# Substitutions in a minibinder against a DUF4351 domain-containing protein

The target is a DUF4351 domain-containing protein from Polyangiaceae.

Target sequence: MMKGYEYQSDFAKKYVAQGRQEGERAILLRQLRARFGDLPDAAVARVEAAETAALERWAERVLSANTLADVLDEPS

Starting binder sequence: MSEEEKEEKERNKKLFKKIISVGKQLMKEGEDPEKVKKNLITTAKIFKDVFPDDFDEDDIFIEFIEILLL

Modelled complex:
């Protein structure tokens, strides 16, 4: 199916973005569990609700963060 | 493989490469290299688990070449 075509459109853009977010979400959740063990339900909910930019930012922070809060600390 | 799948795979590879690049910069800035390398190795294994078809060949490169060079 056509990539990048503007008229194909809001559905195609959302589908591609949803697939990307699902993968990035899975990456981050596994990174967090590997470092910090079981996650609070609130942290899981934040990751599941996050936009792609936040997921990518957090996946980078996990490399050096000392705590779960250091990864996910964002203005509400 | 559809065009959407190709775009998704390319983005996943780009994300992992950026995470490697961030890890390199963190070590240059003074972060503990043992901590950062361990977290990068863990991340590489996770990418292979989540996207197994995307990283068969790149997983070898990602796990060994990038991390060994850090």
């Amino acid at each position: 199916m056509m990539k990048g075509y503007e008229y194909q459109s809001d559905f195609a853009k959302k589908y591609v973005a949803q697939g990307r977010q699902e993968g990035e979400r899975a990456i981050l959740l596994r990174q967090l569990r590997a470092r910090f063990g079981d996650l609070p339900d609130a942290a899981v909910a934040r990751v599941e609700a996050a936009e792609t930019a936040a997921l990518e930012r957090w996946a980078e922070r996990v490399l050096s963060a000392n705590t779960l809060a250091d990864v996910l600390d964002e203005p509400s | 493989m559809s065009e959407e799948e190709k775009e998704e795979k390319e983005r996943n590879k780009k994300l992992f490469k950026k995470i490697i690049s961030v890890g390199k910069q963190l070590m240059k800035e003074g972060e503990d290299p043992e901590k950062v390398k361990k977290n990068l190795i863990t991340t590489a294994k996770i990418f292979k688990d989540v996207f197994p078809d995307d990283f068969d060949e790149d997983d070898i490169f990602i796990e060994f070449i990038e991390i060994l060079l850090l």

No binder described here has been made or assayed; all structures and binding effects are computed predictions.

## Glu8Gln and Phe47Asp

When Glu8Gln and Phe47Asp are modeled in the starting binder, the initial reference, the complex is greatly destabilized. Binder Phe47 originally rests against target Ile27, while binder Glu8 grazes target Arg20. The variant cannot be placed reliably. A carboxylate beside a hydrophobic side chain is a plausible cause, although the two substitutions are not separated.

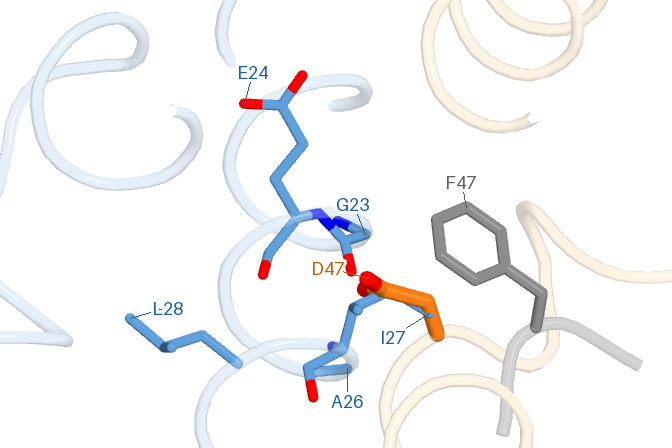
Phe47Asp, superimposed on the reference pose near target Glu24, Ala26 and Ile27, with the old side chain gray, the new one orange and target residues blue. Here and below, any dashes link polar atoms that lie close in one sampled model; the text follows the consensus of the predictions, so the two can differ.

## Lys18Arg and Ile19Leu

Lys18Arg with Ile19Leu appears binding-neutral in the prediction. Binder Arg18 keeps the salt bridge to target Glu60 and adds one to Glu56, while binder residue 19 shifts from target Leu63 to Ala59 and Glu60. Preserving charge and hydrophobicity apparently yields an equivalent interface, and the reference is unchanged.

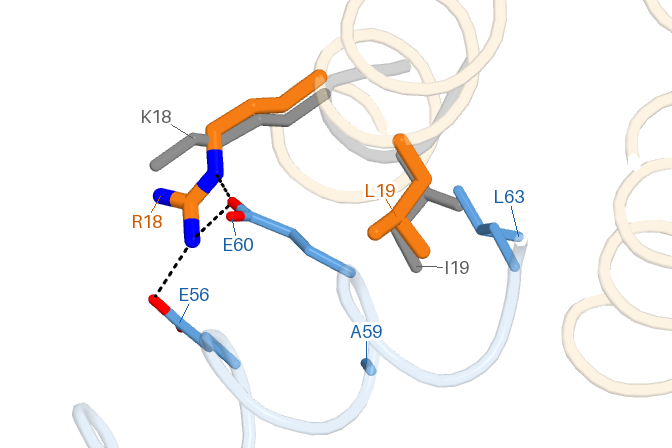
Ile19Leu and Lys18Arg beside target Glu56, Ala59, Glu60 and Leu63.

## Glu4Lys and Arg11Lys

Under Glu4Lys and Arg11Lys, predicted affinity holds steady. Binder residue 4 gives up a marginal contact with target Val16, and binder Val50 loses target Arg30. Lysine at binder position 11 still places a positive charge against target Arg20, so any repulsion presumably persists. Neither substitution is kept.

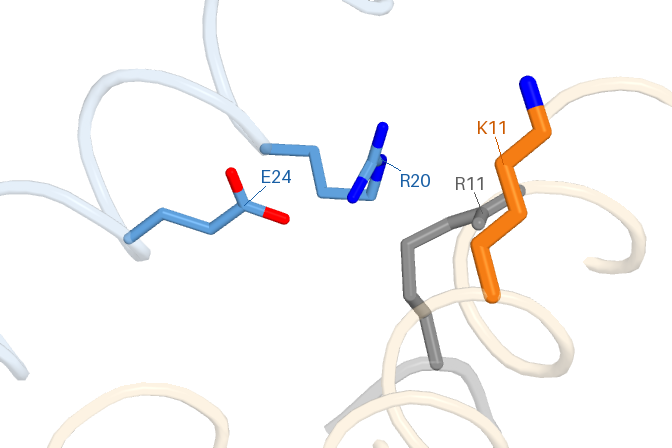
Arg11Lys beside target Arg20 and Glu24.

## Leu15Tyr, Ile46Ser and Phe47Tyr

There is reason to expect that Leu15Tyr, Ile46Ser and Phe47Tyr together make binding weaker. Binder residue 15 loses target Glu24, and binder residue 46 loses target Gln31, while binder Tyr47 still meets target Ile27. Each substitution adds a hydroxyl at a hydrophobic position, which may cost more than new contacts elsewhere return. The reference stands.

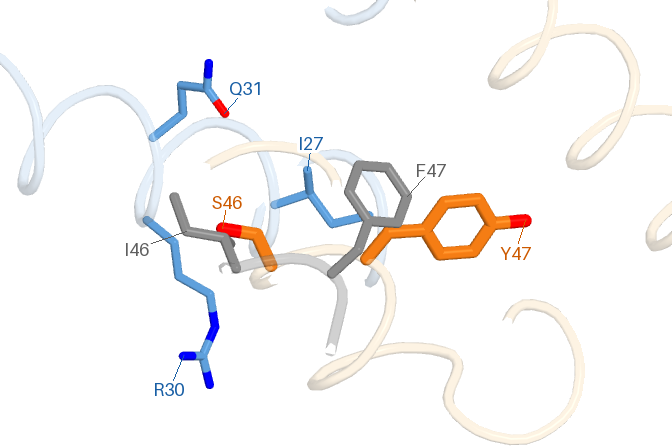
Ile46Ser and Phe47Tyr beside target Ile27, Arg30 and Gln31.

## Glu7Tyr and Ile19Val

The main prediction for Glu7Tyr with Ile19Val is a much weaker interaction. Binder Tyr7 only brushes target Arg20, and binder Val19 touches target Leu63 as isoleucine does. Binder Val50 loses target Ala26, but such small changes do not explain so large an effect. The variant is discarded.

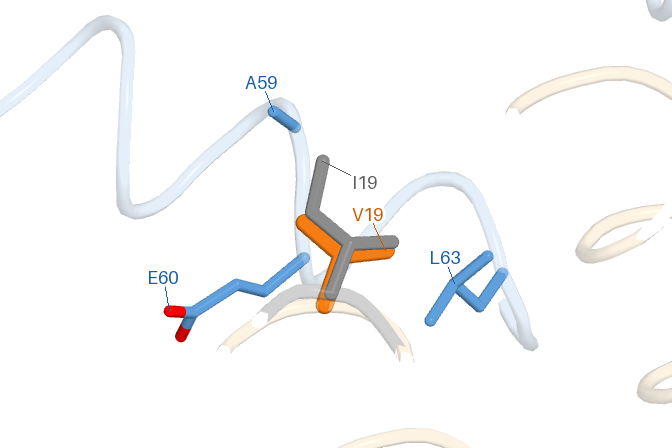
Ile19Val beside target Ala59, Glu60 and Leu63.

## Glu4Pro and Glu8Leu

With Glu4Pro and Glu8Leu, the modeled association improves. Both glutamates, early in the binder's first helix, hardly reach the target. In their place, Pro4 lies against target Ala12 and Tyr15, and Leu8 covers target Tyr15, Val16, Gly19 and Arg20. Binder Glu5 and Glu7 also join the interface, at target Tyr15 and Val16 respectively.

This stretch of target helix is largely nonpolar, and its glycine leaves room for an incoming side chain, so hydrophobic residues probably suit it better than carboxylates. Both substitutions enter the reference.

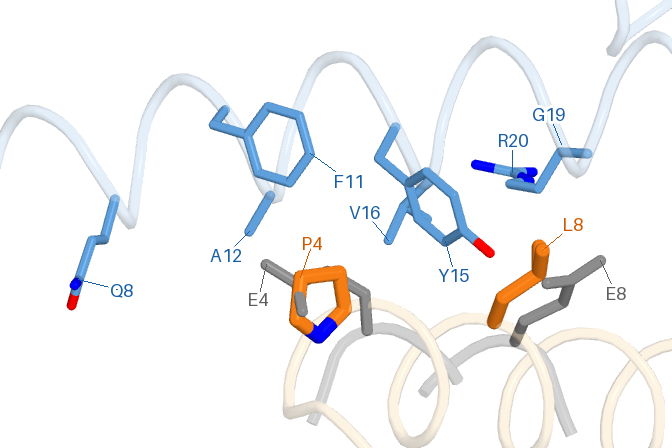
Glu8Leu and Glu4Pro beside target Ala12, Tyr15, Val16, Gly19 and Arg20.

## Lys9Ala and Ile19Leu

When Lys9Ala and Ile19Leu are modeled, the stability of the complex is essentially unaffected. Binder residue 9 makes no lasting target contact in either form. Binder Leu19 retains target Leu63 and adds Ala59 and Glu60, showing that a wider footprint need not improve a prediction. Neither substitution is adopted.

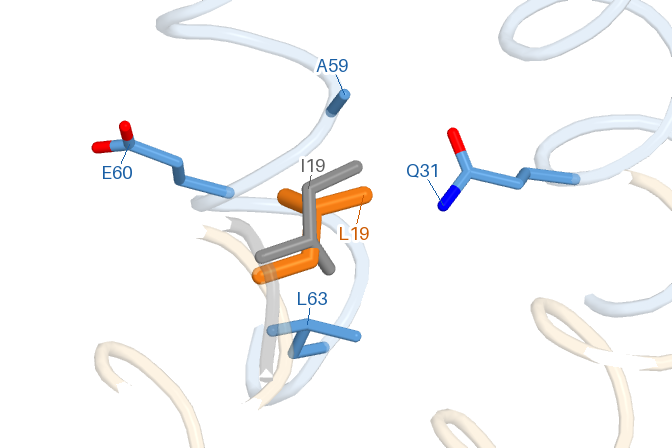
Ile19Leu beside target Gln31, Ala59, Glu60 and Leu63.

## Glu5Gln, Leu15Ile and Val50Tyr

Glu5Gln, Leu15Ile and Val50Tyr appear to hurt predicted binding severely. In the reference, binder Glu5 meets target Tyr15, binder Leu15 meets target Glu24 and Glu56, and binder Val50 sits among target Ala26, Ile27 and Arg30. No dependable arrangement emerges for the variant, which is dropped. Altered shape at binder position 15 or 50 could disturb the fit, but the cause is unresolved.

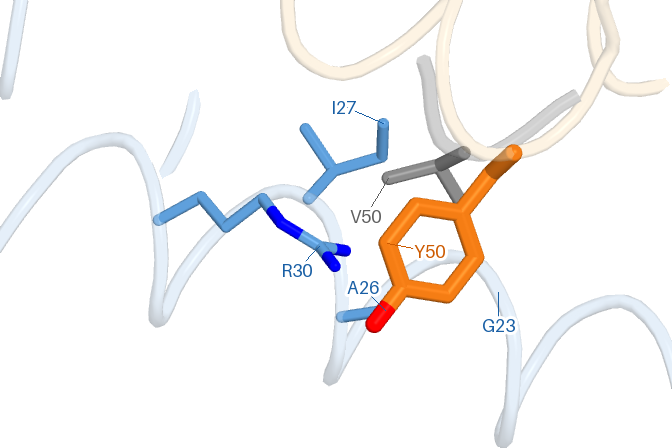
Val50Tyr, superimposed on the reference pose near target Gly23, Ala26, Ile27 and Arg30.

## Leu8Gln and Asp49Trp

Under Leu8Gln and Asp49Trp, computed affinity falls sharply. The variant puts a polar amide where binder Leu8 covers the patch around target Val16, and removes the salt bridge from binder Asp49 to target Arg30. Either loss could matter, but the variant's position is too uncertain to assign new contacts. The reference is retained.

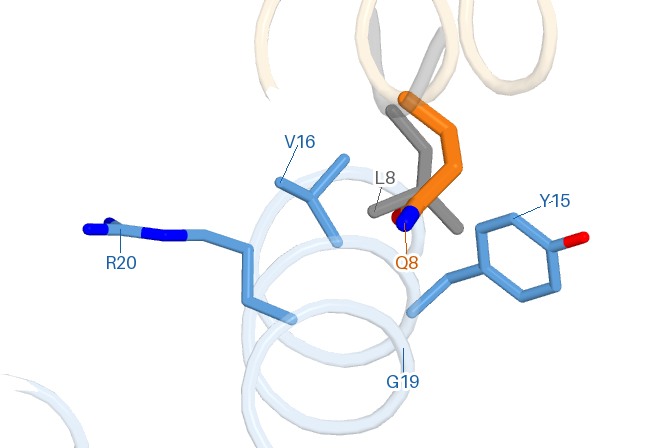
Leu8Gln, superimposed on the reference pose near target Tyr15, Val16, Gly19 and Arg20.

## Lys35Gln and Val50Asp

Lys35Gln with Val50Asp is expected to make binding weaker. Binder residue 35 loses its hydrogen bonds to target Asn66 and the Ser64 backbone. Binder Asp50 forms a salt bridge with target Arg30 but abandons valine's packing against target Ala26 and Ile27. An ion pair may be a poor exchange for that nonpolar contact, though either substitution could contribute. Neither is kept.

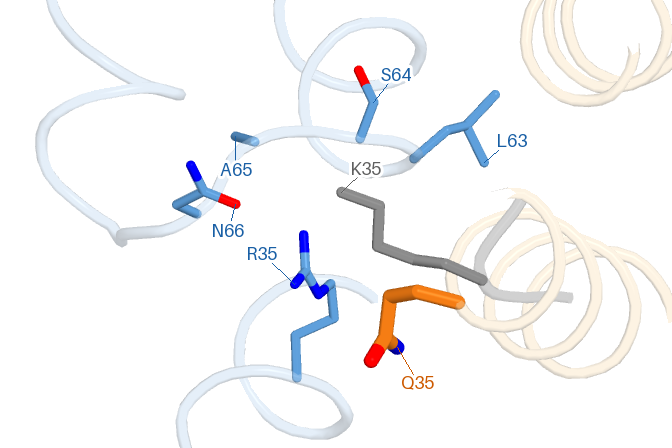
Lys35Gln beside target Arg35, Leu63, Ser64 and Asn66.

## Pro4His and Leu8Arg

The key point about Pro4His with Leu8Arg is that the pair weakens the predicted interaction. Neither new side chain stays in touch with the target, and binder Glu5 and Glu7 release target Tyr15 and Val16. The start of the helix thus disengages, consistent with a preference for nonpolar residues there. The reference stands.

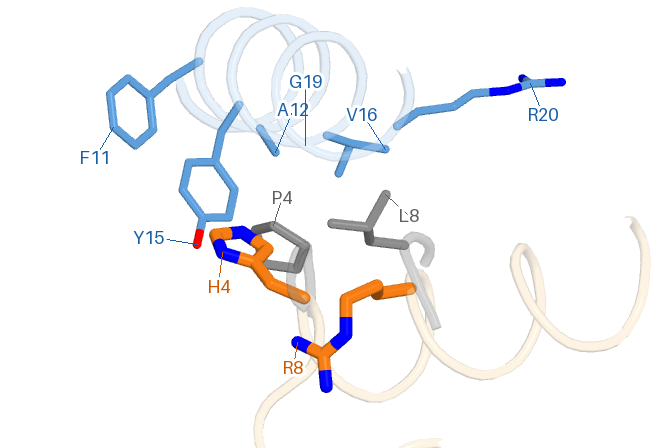
Pro4His and Leu8Arg beside target Ala12, Tyr15, Val16 and Arg20.

## Lys18Asn and Phe47Arg

With Lys18Asn and Phe47Arg, the modeled association deteriorates. Neutral Asn18 in the binder cannot maintain the salt bridge to target Glu60. Binder Arg47 still contacts target Ile27 and pairs with Glu24, while binder Pro4 loses target Ala12 and Tyr15. New polar contacts apparently fail to offset these losses, and the variant is set aside.

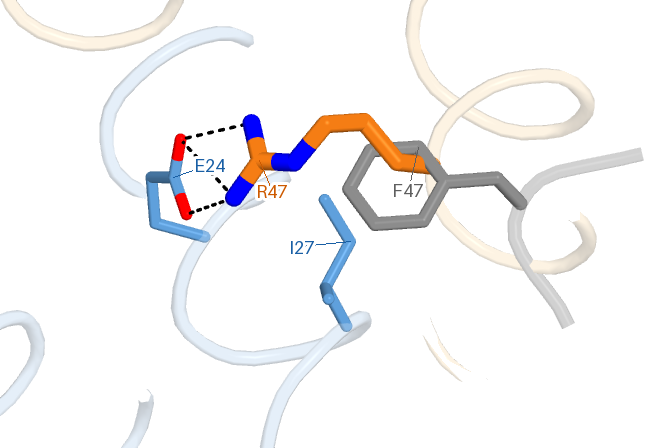
Phe47Arg beside target Glu24 and Ile27.

## Leu15Phe and Lys18Arg

When Leu15Phe and Lys18Arg are modeled, the complex is stabilized. Binder Phe15 keeps leucine's contacts with target Glu24 and Glu56 and extends to Ile27 and Ala59. Binder Arg18 preserves the salt bridge to target Glu60 and also lies along that residue.

The aromatic ring plausibly fills more of the nonpolar space between the target helices. Lys18Arg has no net effect in its earlier pairing with Ile19Leu, which hints at a role for phenylalanine without isolating it. Both substitutions are carried forward.

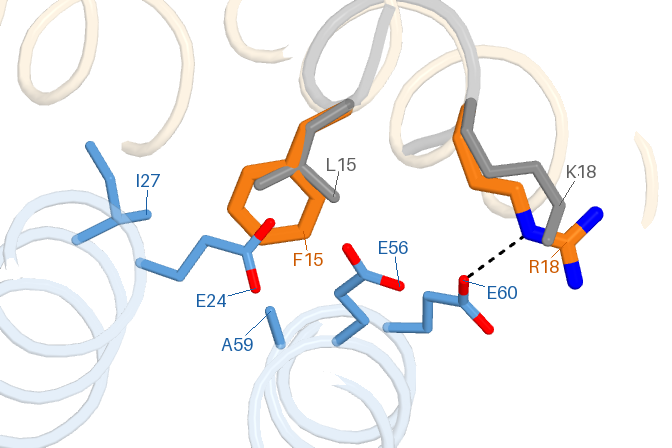
Leu15Phe and Lys18Arg beside target Glu24, Ile27, Glu56, Ala59 and Glu60.

## Phe15Lys and Thr42Phe

Phe15Lys with Thr42Phe appears highly damaging to predicted binding. No reliable complex is obtained, and the reference stays. Lysine might seem suited to target Glu24 and Glu56, but it replaces the ring that reaches target Ile27 and Ala59. Added bulk at binder position 42, where threonine just grazes target Ala34, may also interfere.

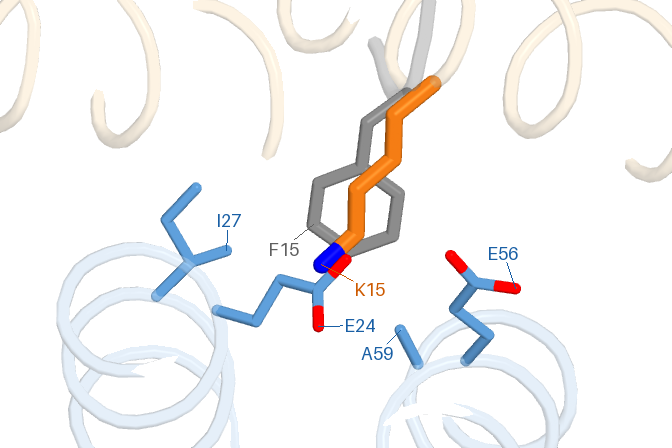
Phe15Lys beside target Glu24, Ile27, Glu56 and Ala59.

## Arg11Leu, Leu26Lys and Phe64Ile

Under Arg11Leu, Leu26Lys and Phe64Ile, predicted affinity goes up. Binder Leu11 remains against target Arg20 without presenting a like charge. Binder Lys26 keeps contact with target Leu63 and Ser64 and adds a hydrogen bond to the latter. Binder Lys35 gains a hydrogen bond to the target Ala65 backbone, although it also approaches the positive charge of target Arg35.

Relief of repulsion at position 11 and added hydrogen bonding are plausible explanations. Binder residue 64, in the third helix, has no persistent target contact, but an indirect effect is possible. All three substitutions enter the reference.

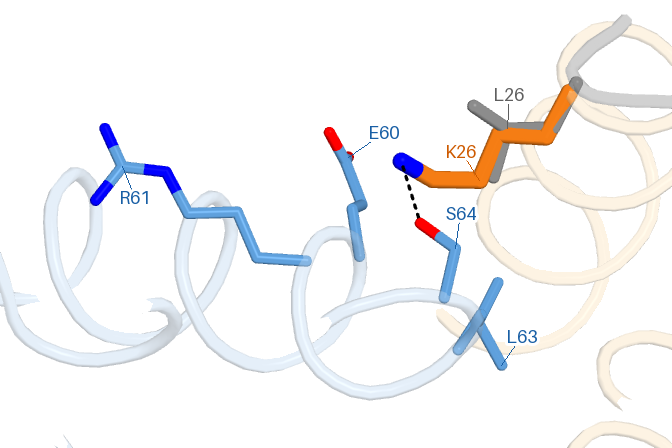
Leu26Lys beside target Glu60, Arg61, Leu63 and Ser64.

## Glu7Arg, Leu8Phe and Ile46Val

There is reason to expect much weaker binding with Glu7Arg, Leu8Phe and Ile46Val. Binder Phe8 contacts target Val16, Gly19 and Arg20, but binder residue 7 leaves target Val16, and binder Pro4 and Glu5 leave target Tyr15. The shorter binder Val46 misses target Gln31, and binder Phe15 loses target Ile27. These scattered losses suggest a poorer fit along both helices, and the variant is not kept.

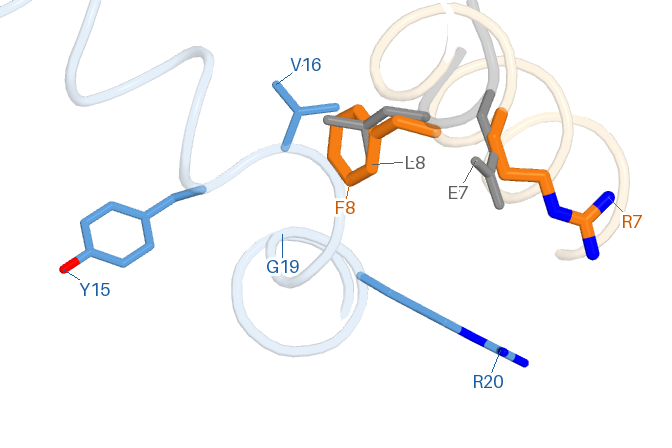
Leu8Phe and Glu7Arg beside target Tyr15, Val16, Gly19 and Arg20.

## Val36Met and Thr43His

The central result for Val36Met with Thr43His is a weaker computed interaction. Binder Met36 engages target Leu63 and Ser64 more fully than valine, but binder His43 lacks threonine's hydrogen bond to target Gln31. Binder Lys35 also loses its bond to target Ala65. The lost hydrogen bonds may outweigh the added packing, and the reference is unchanged.

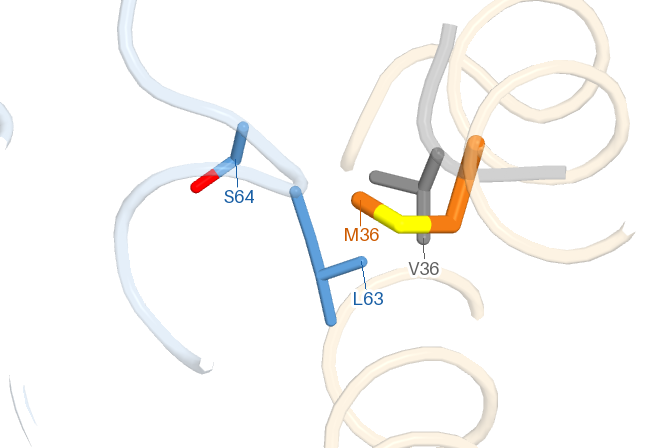
Val36Met beside target Leu63 and Ser64.

## Val22Ala and Lys35Gln

With Val22Ala and Lys35Gln, the modeled association seems to hold. Binder Ala22 still touches target Glu60. Binder Gln35 gives up hydrogen bonds to target Ser64, Ala65 and Asn66 but removes a positive charge near target Arg35, so the effects may cancel. This tolerance casts suspicion on Val50Asp in the earlier Lys35Gln variant, although the backgrounds differ. Neither substitution is adopted.

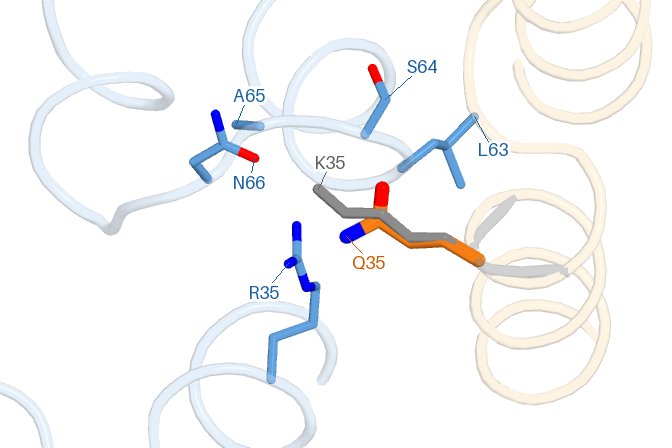
Lys35Gln beside target Arg35, Ser64, Ala65 and Asn66.

## Glu5Tyr, Lys35Trp and Val50Phe

When Glu5Tyr, Lys35Trp and Val50Phe are modeled, the complex is destabilized. Binder Tyr5 only skims target Tyr15, and binder Trp35 lies against target Arg35 and Ser64 without lysine's hydrogen bonds. Binder Phe50 reaches the same target residues as valine. The aromatic side chains apparently add bulk with little benefit, and none is retained.

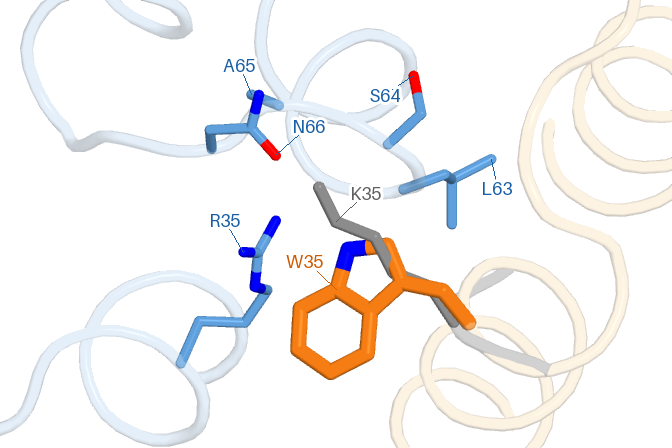
Lys35Trp beside target Arg35, Ser64, Ala65 and Asn66.

## Final design and interface preferences

The best design carries Glu4Pro, Glu8Leu, Arg11Leu, Leu15Phe, Lys18Arg, Leu26Lys and Phe64Ile. It is predicted to bind far better than the starting binder, and its interface is modeled with confidence.

Final binder sequence: MSEPEKELKELNKKFFKRIISVGKQKMKEGEDPEKVKKNLITTAKIFKDVFPDDFDEDDIFIEIIEILLL

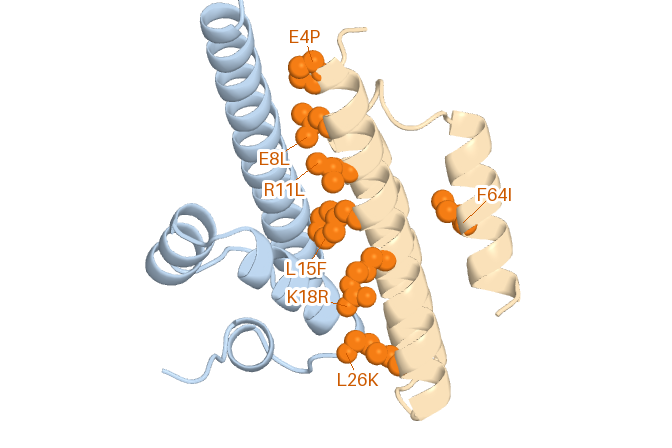
The final complex, with the target pale blue, the binder pale orange and side chains that differ from the start as orange spheres.

Along the binder's first helix, the predictions favor nonpolar side chains: Pro4 against target Ala12 and Tyr15, Leu8 and Leu11 around target Arg20, Phe15 reaching target Ile27 and Ala59, and isoleucine or leucine at position 19 near target Leu63. They also favor a positive residue at binder position 18 for target Glu60, and accommodate a hydrogen-bonding lysine at position 26 for target Ser64.

In and just beyond the second helix, they favor keeping binder Ile46, Phe47, Val50 and Phe51 as a hydrophobic cluster around target Ile27. Polar contacts flank it, from binder Asn39 to the target Leu63 backbone, binder Thr43 to target Gln31, and binder Asp49 to target Arg30. Binder positions 9, 22 and 35 tolerate some change.

The predictions disfavor polar residues at binder position 8, charges at positions 15, 47 and 50, smaller residues at position 46, and aromatic bulk at position 50. Because these preferences come from combined substitutions, each remains an inference. Overall, the predictions favor preserving well-fitted hydrophobic contacts over trading them for additional salt bridges.